# Editing a nanobody against a bacterial response regulator

The target is a response regulator transcription factor from Actinomycetota, possibly just one domain of the protein. The binder is a nanobody.

Target sequence: MQGETESAEEREFGLTPRERDVLRLVADGRTDRQIAEELFISVKTAGAHVSNILAKLGVRSRVQAATAAHRHELI

Starting nanobody: QVQLVESGGGLVQAGGSLRLSCAASGRTSSIYIVGWFRQAPGKEREIVGAISINFGSTYYADSVRGRVTISRDYAQNTVYLQMNSLKPEDTAVYYCAAKDRSSRRLGLGPSKYDYWGQGTQVTVSS

The two are predicted to dock like this:
């Protein structure tokens, strides 16, 4: 499974399509409430997505996630 | 700076279908949510559903769930409300409304929308 880890997995970090949508909003500086509004999900669900994104990217904050998103062209 | 114009209203028999259109013009790039509302005689204006312009996510009120679909044609700056299995209680004036990114008022209520169309009448006869 060598080649796929350098191409797709590295650039996506295993993000689901919904998580990529959430990451784009995080990178735009949206709060969990604003994410919830725009995607028509609960604030709790928006927060869970953000937490999952942080874990998948290996970062500790929304600022770091936004930086990683741009650095790795995830959005 | 945004103008919304609804069309497609009219008289339809119960059980029938109707598609409403909401055409947007002007500075539409700042619009991020379009909602459909309706107001029946003697009732308050209520949300029917909404769509996120950039993500395509949709919301539908319980009163119409399973009978309506909201979609968009971003090439024509148009949002559609497809209504099926229409009932006499769906009789109302239908409005489209839009939220501007610059105001970003959270919530689904009519006071949270920045631009409104003039409305189109839908009448469902038995």
């Amino acid at each position: 499974m060598q080649g796929e880890t350098e191409s797709a997995e590295e650039r996506e970090f295993g993000l689901t399509p919904r998580e990529r949508d959430v990451l784009r909003l995080v990178a735009d500086g949206r709060t969990d409430r604003q994410i919830a509004e725009e995607l028509f999900i609960s604030v709790k669900t928006a927060g869970a997505h953000v937490s999952n994104i942080l874990a998948k990217l290996g970062v500790r904050s929304r600022v770091q996630a936004a930086t990683a998103a741009h650095r790795h062209e995830l959005i | 700076q945004v103008q919304l114009v609804e069309s497609g209203g009219g008289l339809v028999q119960a059980g029938g279908s109707l598609r409403l259109s909401c055409a947007a013009s002007g500075r539409t790039s700042s619009i991020y949510i379009v909602g459909w509302f309706r107001q029946a005689p003697g009732k308050e204006r209520e949300i029917v559903g909404a769509i996120s312009i950039n993500f395509g996510s949709t919301y539908y009120a319980d009163s119409v769930r399973g009978r309506v679909t909201i979609s968009r044609d971003y090439a024509q700056n148009t949002v559609y409300l497809q209504m099926n299995s229409l009932k006499p209680e769906d009789t109302a004036v239908y409005y489209c409304a839009a939220k501007d990114r610059s105001s970003r008022r959270l919530g689904l209520g009519p006071s949270k929308y920045d631009y409104w169309g003039q409305g189109t009448q839908v009448t469902v006869s038995s």

The site is mostly helical and rich in charged side chains. On the target it includes the acidic Asp21, Glu37 and Glu38, the hydrophobic Leu25 and Leu39, and a loop bearing Phe40. Residues are numbered sequentially along each chain, not by an antibody scheme.

All structures and binding outcomes here were computed, not measured. Each design was built on the current lead, the best design up to that point, and compared with it.

## Design 1: Lys99Asn

Lys99Asn, in the binder's CDR3, weakened predicted binding. The lysine had formed a salt bridge with target Glu37, whereas asparagine made no lasting contact. Being shorter and neutral, it probably could neither reach the carboxylate nor offset its charge. The starting nanobody remained the current lead.

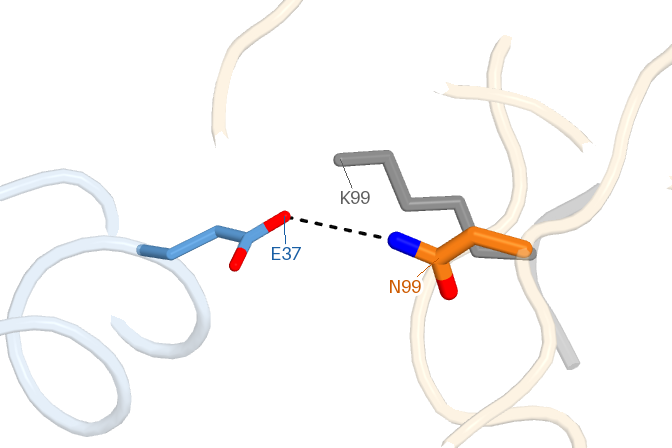
Lys99Asn beside target Glu37, with the old side chain in gray, the new one in orange and target residues in blue. Throughout, dashed lines are the polar contacts of just the one model drawn; the text follows the consensus of the predictions, so the two can differ.

## Design 2: Tyr32Trp

Predicted affinity was lower with Tyr32Trp in CDR1, and the edit was dropped. Both rings lay against target Glu37 and Glu38, but only tyrosine hydrogen-bonded to Glu37. Binder Leu106 gained contact with target Arg33, and the backbone of binder Gly107 bonded to Glu37, yet these gains apparently did not make up for the missing hydroxyl.

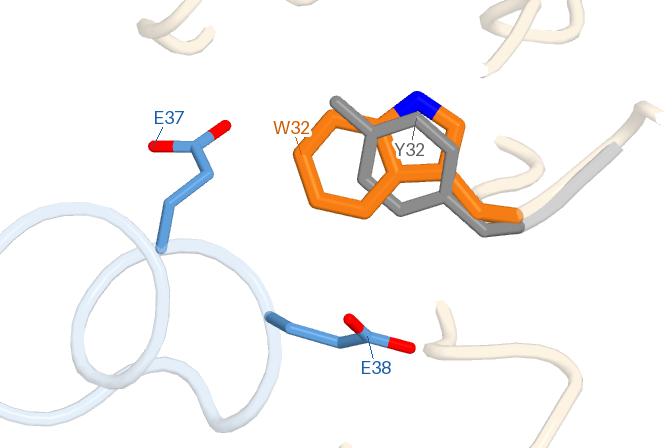
Tyr32Trp with target Glu37 and Glu38.

## Design 3: Asn54Ser

Asn54Ser, in CDR2, left predicted binding about the same. Asparagine only grazed target Glu38, and so did serine. Exchanging one small polar residue for another at the rim altered little, and the current lead stood.

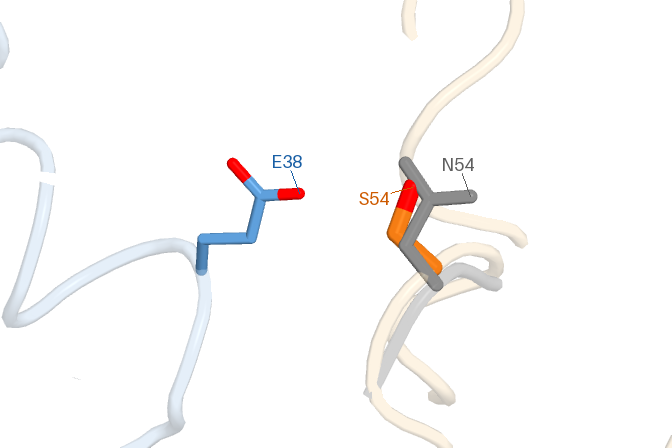
Asn54Ser near target Glu38.

## Design 4: Ile33Val/Gly56Asp/Leu106Arg

Together, Ile33Val/Gly56Asp/Leu106Arg were expected to hurt binding. In CDR1, valine kept isoleucine's contact with target Phe40 but lost the one with Glu37, and neighboring binder Tyr32 lost its hydrogen bond to that glutamate. In CDR3, Arg106 still touched Glu37 but gave up leucine's contact with target Gln34. Position 56 in CDR2 had no stable partner before or after. A looser fit around Glu37 may explain the result, though no single edit could be blamed. None was kept.

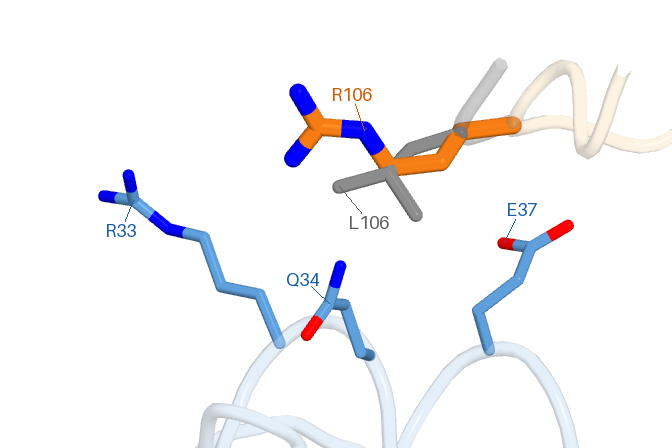
Leu106Arg with target Arg33, Gln34 and Glu37.

## Design 5: Phe55Val

Phe55Val lowered predicted affinity and was discarded. This CDR2 ring had spanned target Asp21, Arg24, Leu25, Glu38 and Leu39, a patch where leucines and the carbon stems of charged residues offer nonpolar surface. Valine no longer reached Arg24 or Glu38, suggesting it was too small to cover the patch. Nearby, binder Ser57 gained contact with target Phe40 but lost its hydrogen bond to Arg18.

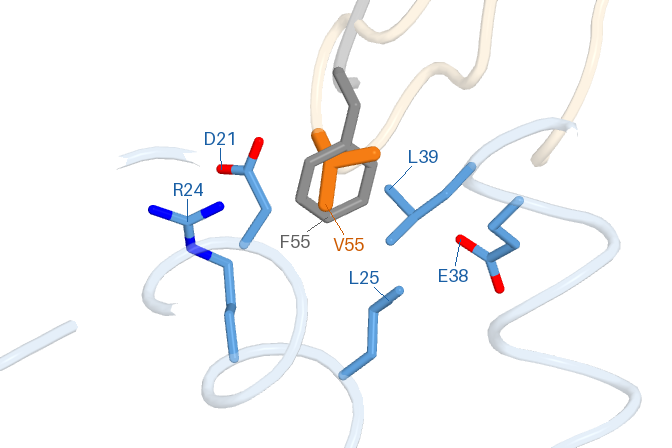
Phe55Val with target Asp21, Arg24, Leu25, Glu38 and Leu39.

## Design 6: Leu108Asp

With Leu108Asp in CDR3, predicted binding was far weaker. Leucine had rested against target Phe40, but the variant could not be placed reliably on the target, so its contacts were unknown. Putting a carboxylate beside an aromatic ring, and near the acidic target Glu37, would plausibly be costly. Leucine stayed.

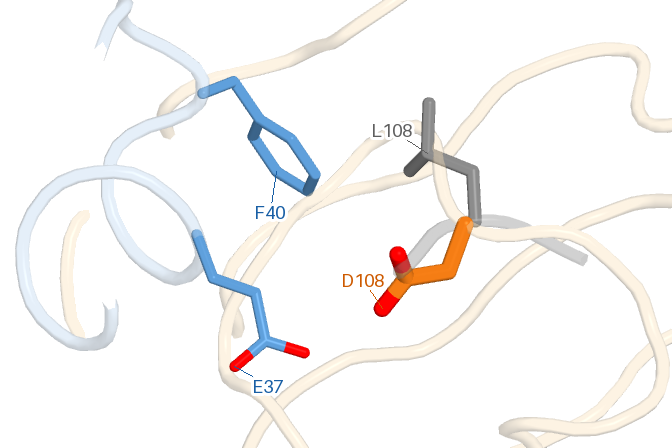
Leu108Asp, laid onto the earlier design's pose, with target Glu37 and Phe40.

## Design 7: Asn54Arg

With Asn54Arg, predicted binding was stronger. Where asparagine had only brushed target Glu38, arginine formed a salt bridge with target Asp28. It also came close to the positive target Arg24, but the new attraction apparently outweighed that repulsion. Binder Leu106 picked up contact with target Arg33 as well. Since serine had made no difference here, length and positive charge were the likely benefits. This became the current lead.

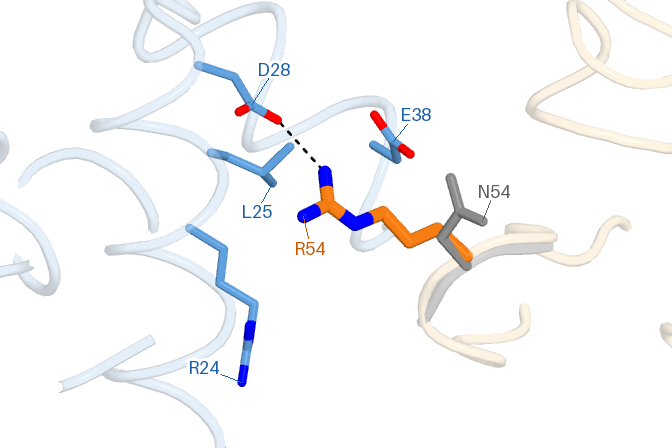
Asn54Arg with target Arg24, Leu25, Asp28 and Glu38.

## Design 8: Tyr113Phe

Removing a CDR3 hydroxyl through Tyr113Phe had little effect on predicted affinity. Neither ring made sustained contact with the target. Elsewhere, binder Ser57 met target Phe40, Leu106 met target Gln34, and the Gly107 backbone bonded to target Glu37, without evident benefit. The edit was set aside.

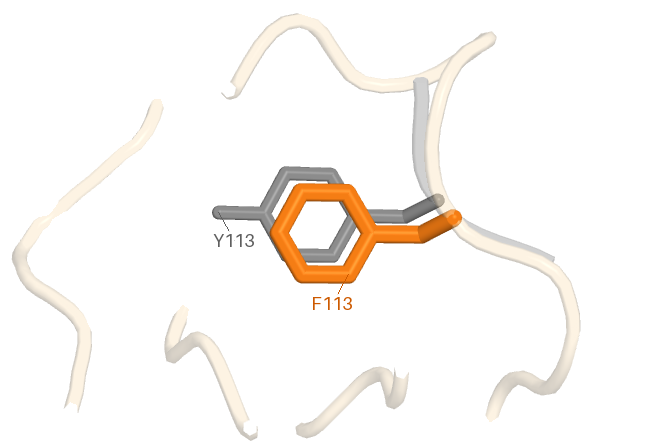
Tyr113Phe, with no target residue close enough to be drawn.

## Design 9: Ile33Val/Ser57Asn/Leu106Thr

Predicted binding weakened with Ile33Val/Ser57Asn/Leu106Thr. Val33 again held target Phe40 but not Glu37, and binder Tyr32 again lost its hydrogen bond. Thr106 retained contact with Glu37 but not target Arg33, while Asn57 in CDR2 touched target Leu39 as serine had. Binder Gly107 gained its backbone bond to Glu37, and binder Arg104 no longer sat near target Arg30. The two shortened side chains were plausible culprits, but were not tested separately. All three edits were dropped.

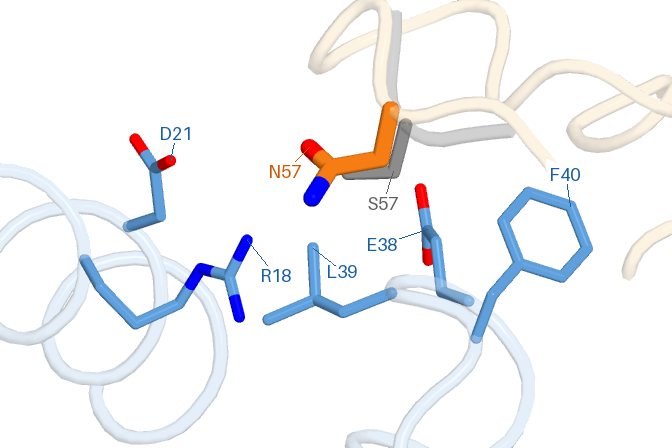
Ser57Asn with target Arg18, Asp21, Glu38, Leu39 and Phe40.

## Design 10: Tyr32Trp

Tyr32Trp, now made alongside Arg54, gave much lower predicted affinity. As before, tryptophan lay against target Glu37 and Glu38 without tyrosine's hydrogen bond, while the binder's Gly107 backbone bonded to Glu37. The repeat supported a role for the hydroxyl, although the contacts did not explain the larger penalty. Tyrosine was retained.

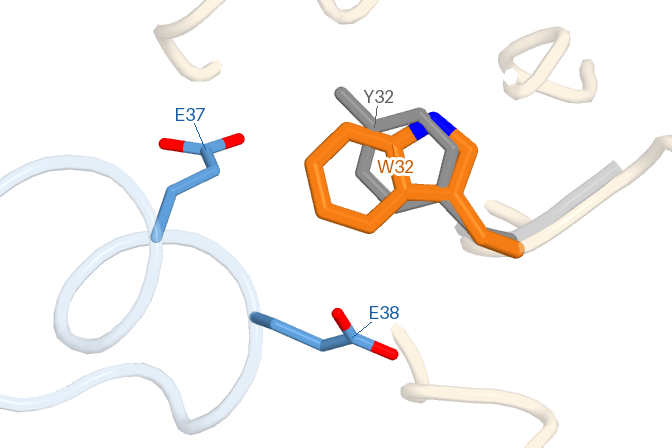
Tyr32Trp beside target Glu37 and Glu38.

## Design 11: Tyr59Phe

Tyr59Phe, in CDR2, was expected neither to help nor to hurt. Both rings leaned on target Phe40, and binder Leu106 regained contact with target Gln34. Here the ring seemed to do the work, leaving the hydroxyl dispensable. The current lead was unchanged.

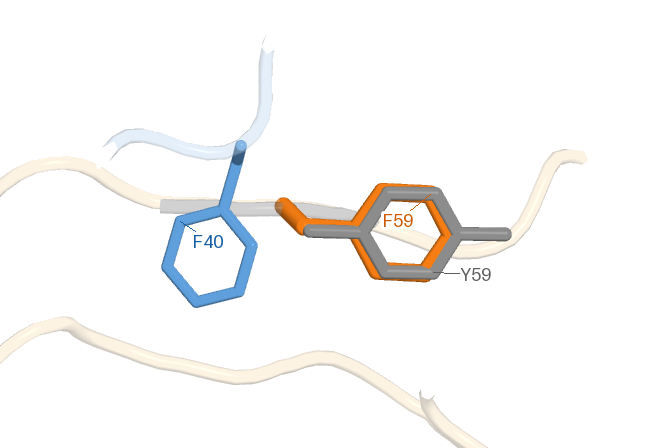
Tyr59Phe against target Phe40.

## Design 12: Leu106Tyr

Predicted affinity held roughly steady with Leu106Tyr. Tyrosine touched target Arg33 and Glu37, just as leucine had. The position evidently had room for a ring, but the extra bulk found no new partner, and the edit was not adopted.

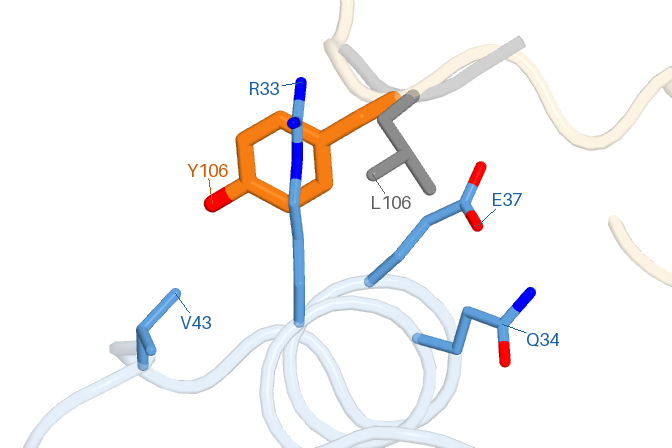
Leu106Tyr with target Arg33, Gln34, Glu37 and Val43.

## Design 13: Gly109Glu

Gly109Glu raised predicted affinity. Neither residue at this CDR3 position made a persistent contact with the target, so the contacts did not explain the gain. Replacing a flexible glycine might have steadied the loop next to binder Leu108, but that was conjecture. The design became the current lead, carrying Arg54 and Glu109.

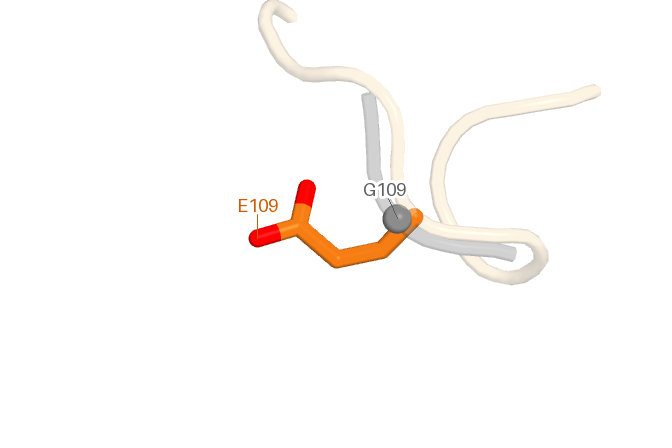
Gly109Glu, with no target residue near enough to be drawn.

## Design 14: Ser57Asn/Arg101His/Leu106Val

The combination Ser57Asn/Arg101His/Leu106Val made predicted binding weaker. Position 57 traded a hydrogen bond to target Arg18 for one to the backbone of target Leu39, and added contact with Phe40. In CDR3, His101 hydrogen-bonded to target Arg30, where arginine had had no steady partner. However, Val106 lost target Arg33, and binder Phe55 lost target Arg24. The lost packing may have outweighed the new bonds, though the edits' effects could not be separated. None was carried forward.

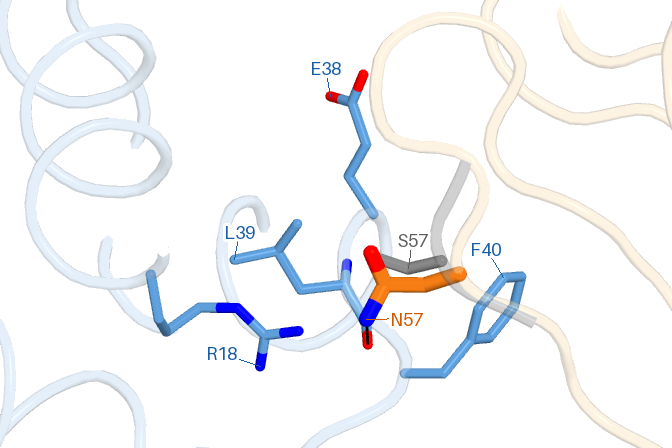
Ser57Asn with target Arg18, Glu38, Leu39 and Phe40.

## Design 15: Arg105Lys

Arg105Lys made no appreciable difference to predicted binding. Both side chains were positive and only skimmed target Glu37 from the edge of CDR3, so little was at stake. Arginine stayed.

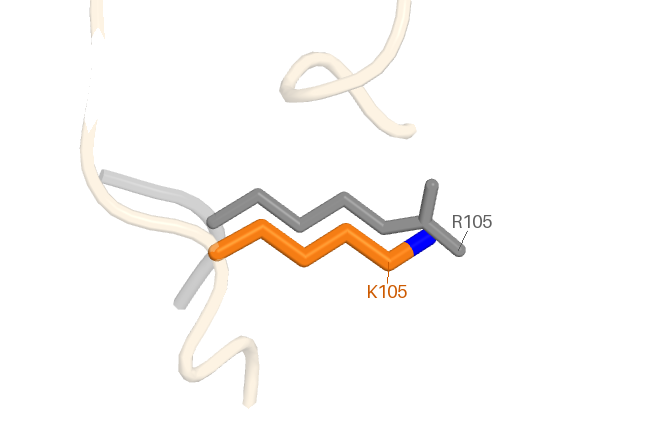
Arg105Lys, with no target residue close enough to be drawn.

## Design 16: Ser57Ala/Arg104Gly/Tyr113Phe

As a set, Ser57Ala/Arg104Gly/Tyr113Phe was expected to help binding. Alanine gave up serine's hydrogen bond to target Arg18 but nestled against both Leu39 and Phe40, a good setting for a methyl group. Gly104 lost arginine's contacts with target Arg30 and Gln34, which also removed a like-charge pairing with Arg30. Phe113 stayed clear of the target. Elsewhere, binder Arg101 settled against target Arg30, Leu108 regained target Phe40, and the Gly107 backbone bonded to target Glu37.

Tyr113Phe alone had been neutral, which pointed toward the other two edits without distinguishing between them. All three entered the current lead.

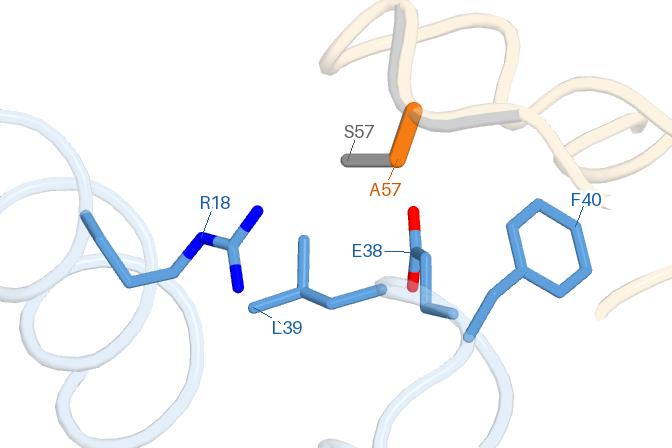
Ser57Ala with target Arg18, Glu38, Leu39 and Phe40.

## Design 17: Ile33Thr

Predicted affinity fell sharply with Ile33Thr, which was not kept. Threonine still touched target Phe40 but lost Glu37, and binder Tyr32 lost both its hydrogen bond and its packing with that glutamate. This single edit echoed the two designs containing Val33. Isoleucine's full nonpolar bulk probably filled the space between Glu37 and Phe40 and helped position Tyr32.

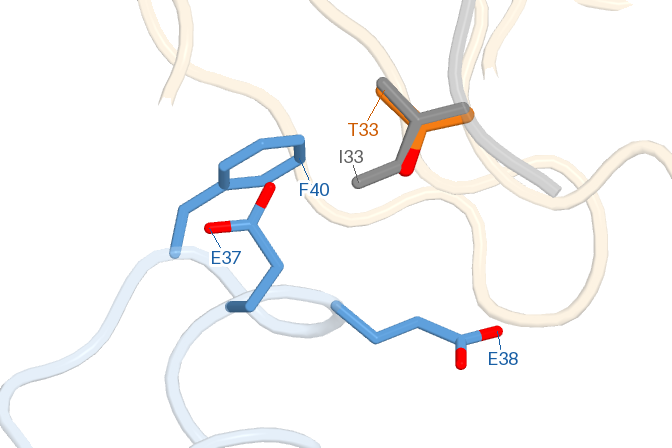
Ile33Thr with target Glu37, Glu38 and Phe40.

## Design 18: Tyr32Phe/Ser52Glu/Arg101Leu

Tyr32Phe/Ser52Glu/Arg101Leu was expected to hurt binding greatly. No dependable arrangement of the complex emerged, so only the old contacts could be read. Tyr32 had hydrogen-bonded to target Glu37, and Ser52 in CDR2 to the backbone of target Glu38. Arg101, though close to the positive target Arg30, had by now formed a salt bridge with Glu38. The edits removed all three polar partners and added negative charge near an acidic pair, so any of them could have contributed. The current lead stood.

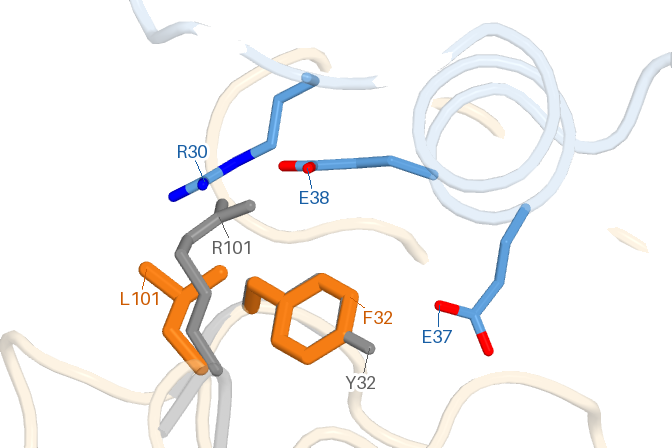
Tyr32Phe and Arg101Leu, laid onto the earlier design's pose, with target Arg30, Glu37 and Glu38.

## Design 19: Phe55Ile

Phe55Ile left predicted binding much weaker and was dropped. Isoleucine kept target Asp21, Glu38 and Leu39 but lost Arg24 and Leu25. Binder Ser52 shifted its hydrogen bond from the backbone of Glu38 to the side chain, and Arg54 gained contact with target Arg24, while Tyr32 and Arg101 lost packing against target Glu37 and Arg30, respectively. As with valine, a branched side chain seemed unable to replace the broad, flat ring.

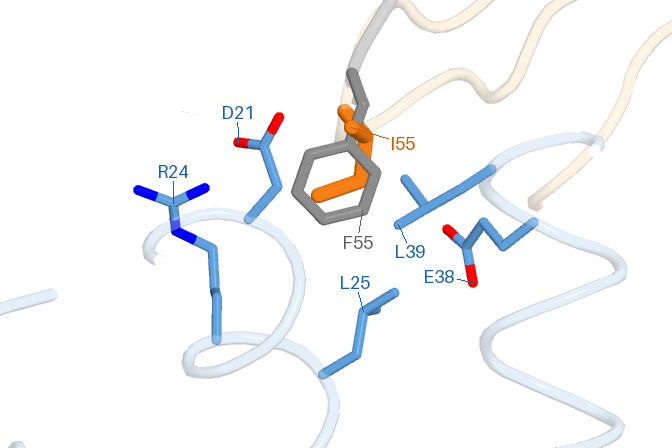
Phe55Ile with target Asp21, Arg24, Leu25, Glu38 and Leu39.

## The final design

Design 16 was the best overall, carrying Asn54Arg/Ser57Ala/Arg104Gly/Gly109Glu/Tyr113Phe. Its predicted binding was far stronger than the starting nanobody's, and its interface was modelled with confidence.

Final sequence: QVQLVESGGGLVQAGGSLRLSCAASGRTSSIYIVGWFRQAPGKEREIVGAISIRFGATYYADSVRGRVTISRDYAQNTVYLQMNSLKPEDTAVYYCAAKDRSSGRLGLEPSKFDYWGQGTQVTVSS

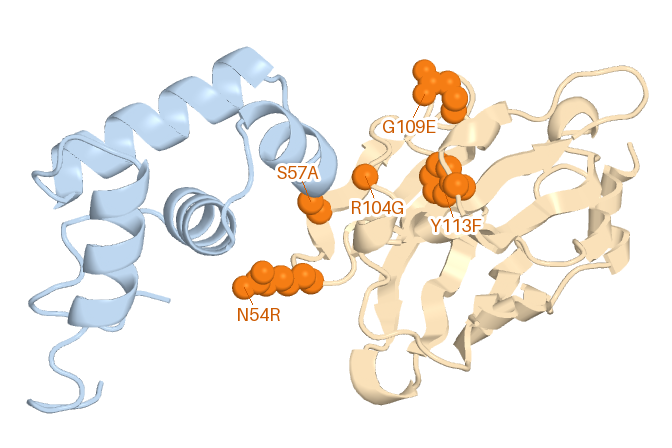
The final complex, with the target in pale blue, the binder in pale orange and side chains that differ from the start as orange spheres.

## What this target wants from a binder

The predictions favored surrounding target Glu37 with complementary binder groups: a hydroxyl from Tyr32, a positive charge from Lys99 and nonpolar bulk from Ile33. Leucine and tyrosine served equally at 106, while other residues there appeared only in combinations predicted to bind more weakly. In the final model, binder Ser52 and Arg101 engaged target Glu38, though neither was edited alone.

On the target's nonpolar surface, the predictions favored Phe55 across the patch around Leu25 and Leu39, and a hydrophobic rim around Phe40 made of binder Ile33, Ala50, Leu108 and either ring at 59. At the edge, they favored a long positive side chain at 54 reaching target Asp28. Ala57 and Gly104 were supported only as part of a set, and the predicted benefit of Glu109 remained unexplained.

The edits to avoid, by these predictions, were those that shrank binder positions 33 or 55, put tryptophan at 32, removed the lysine at 99 or placed an acid at 108.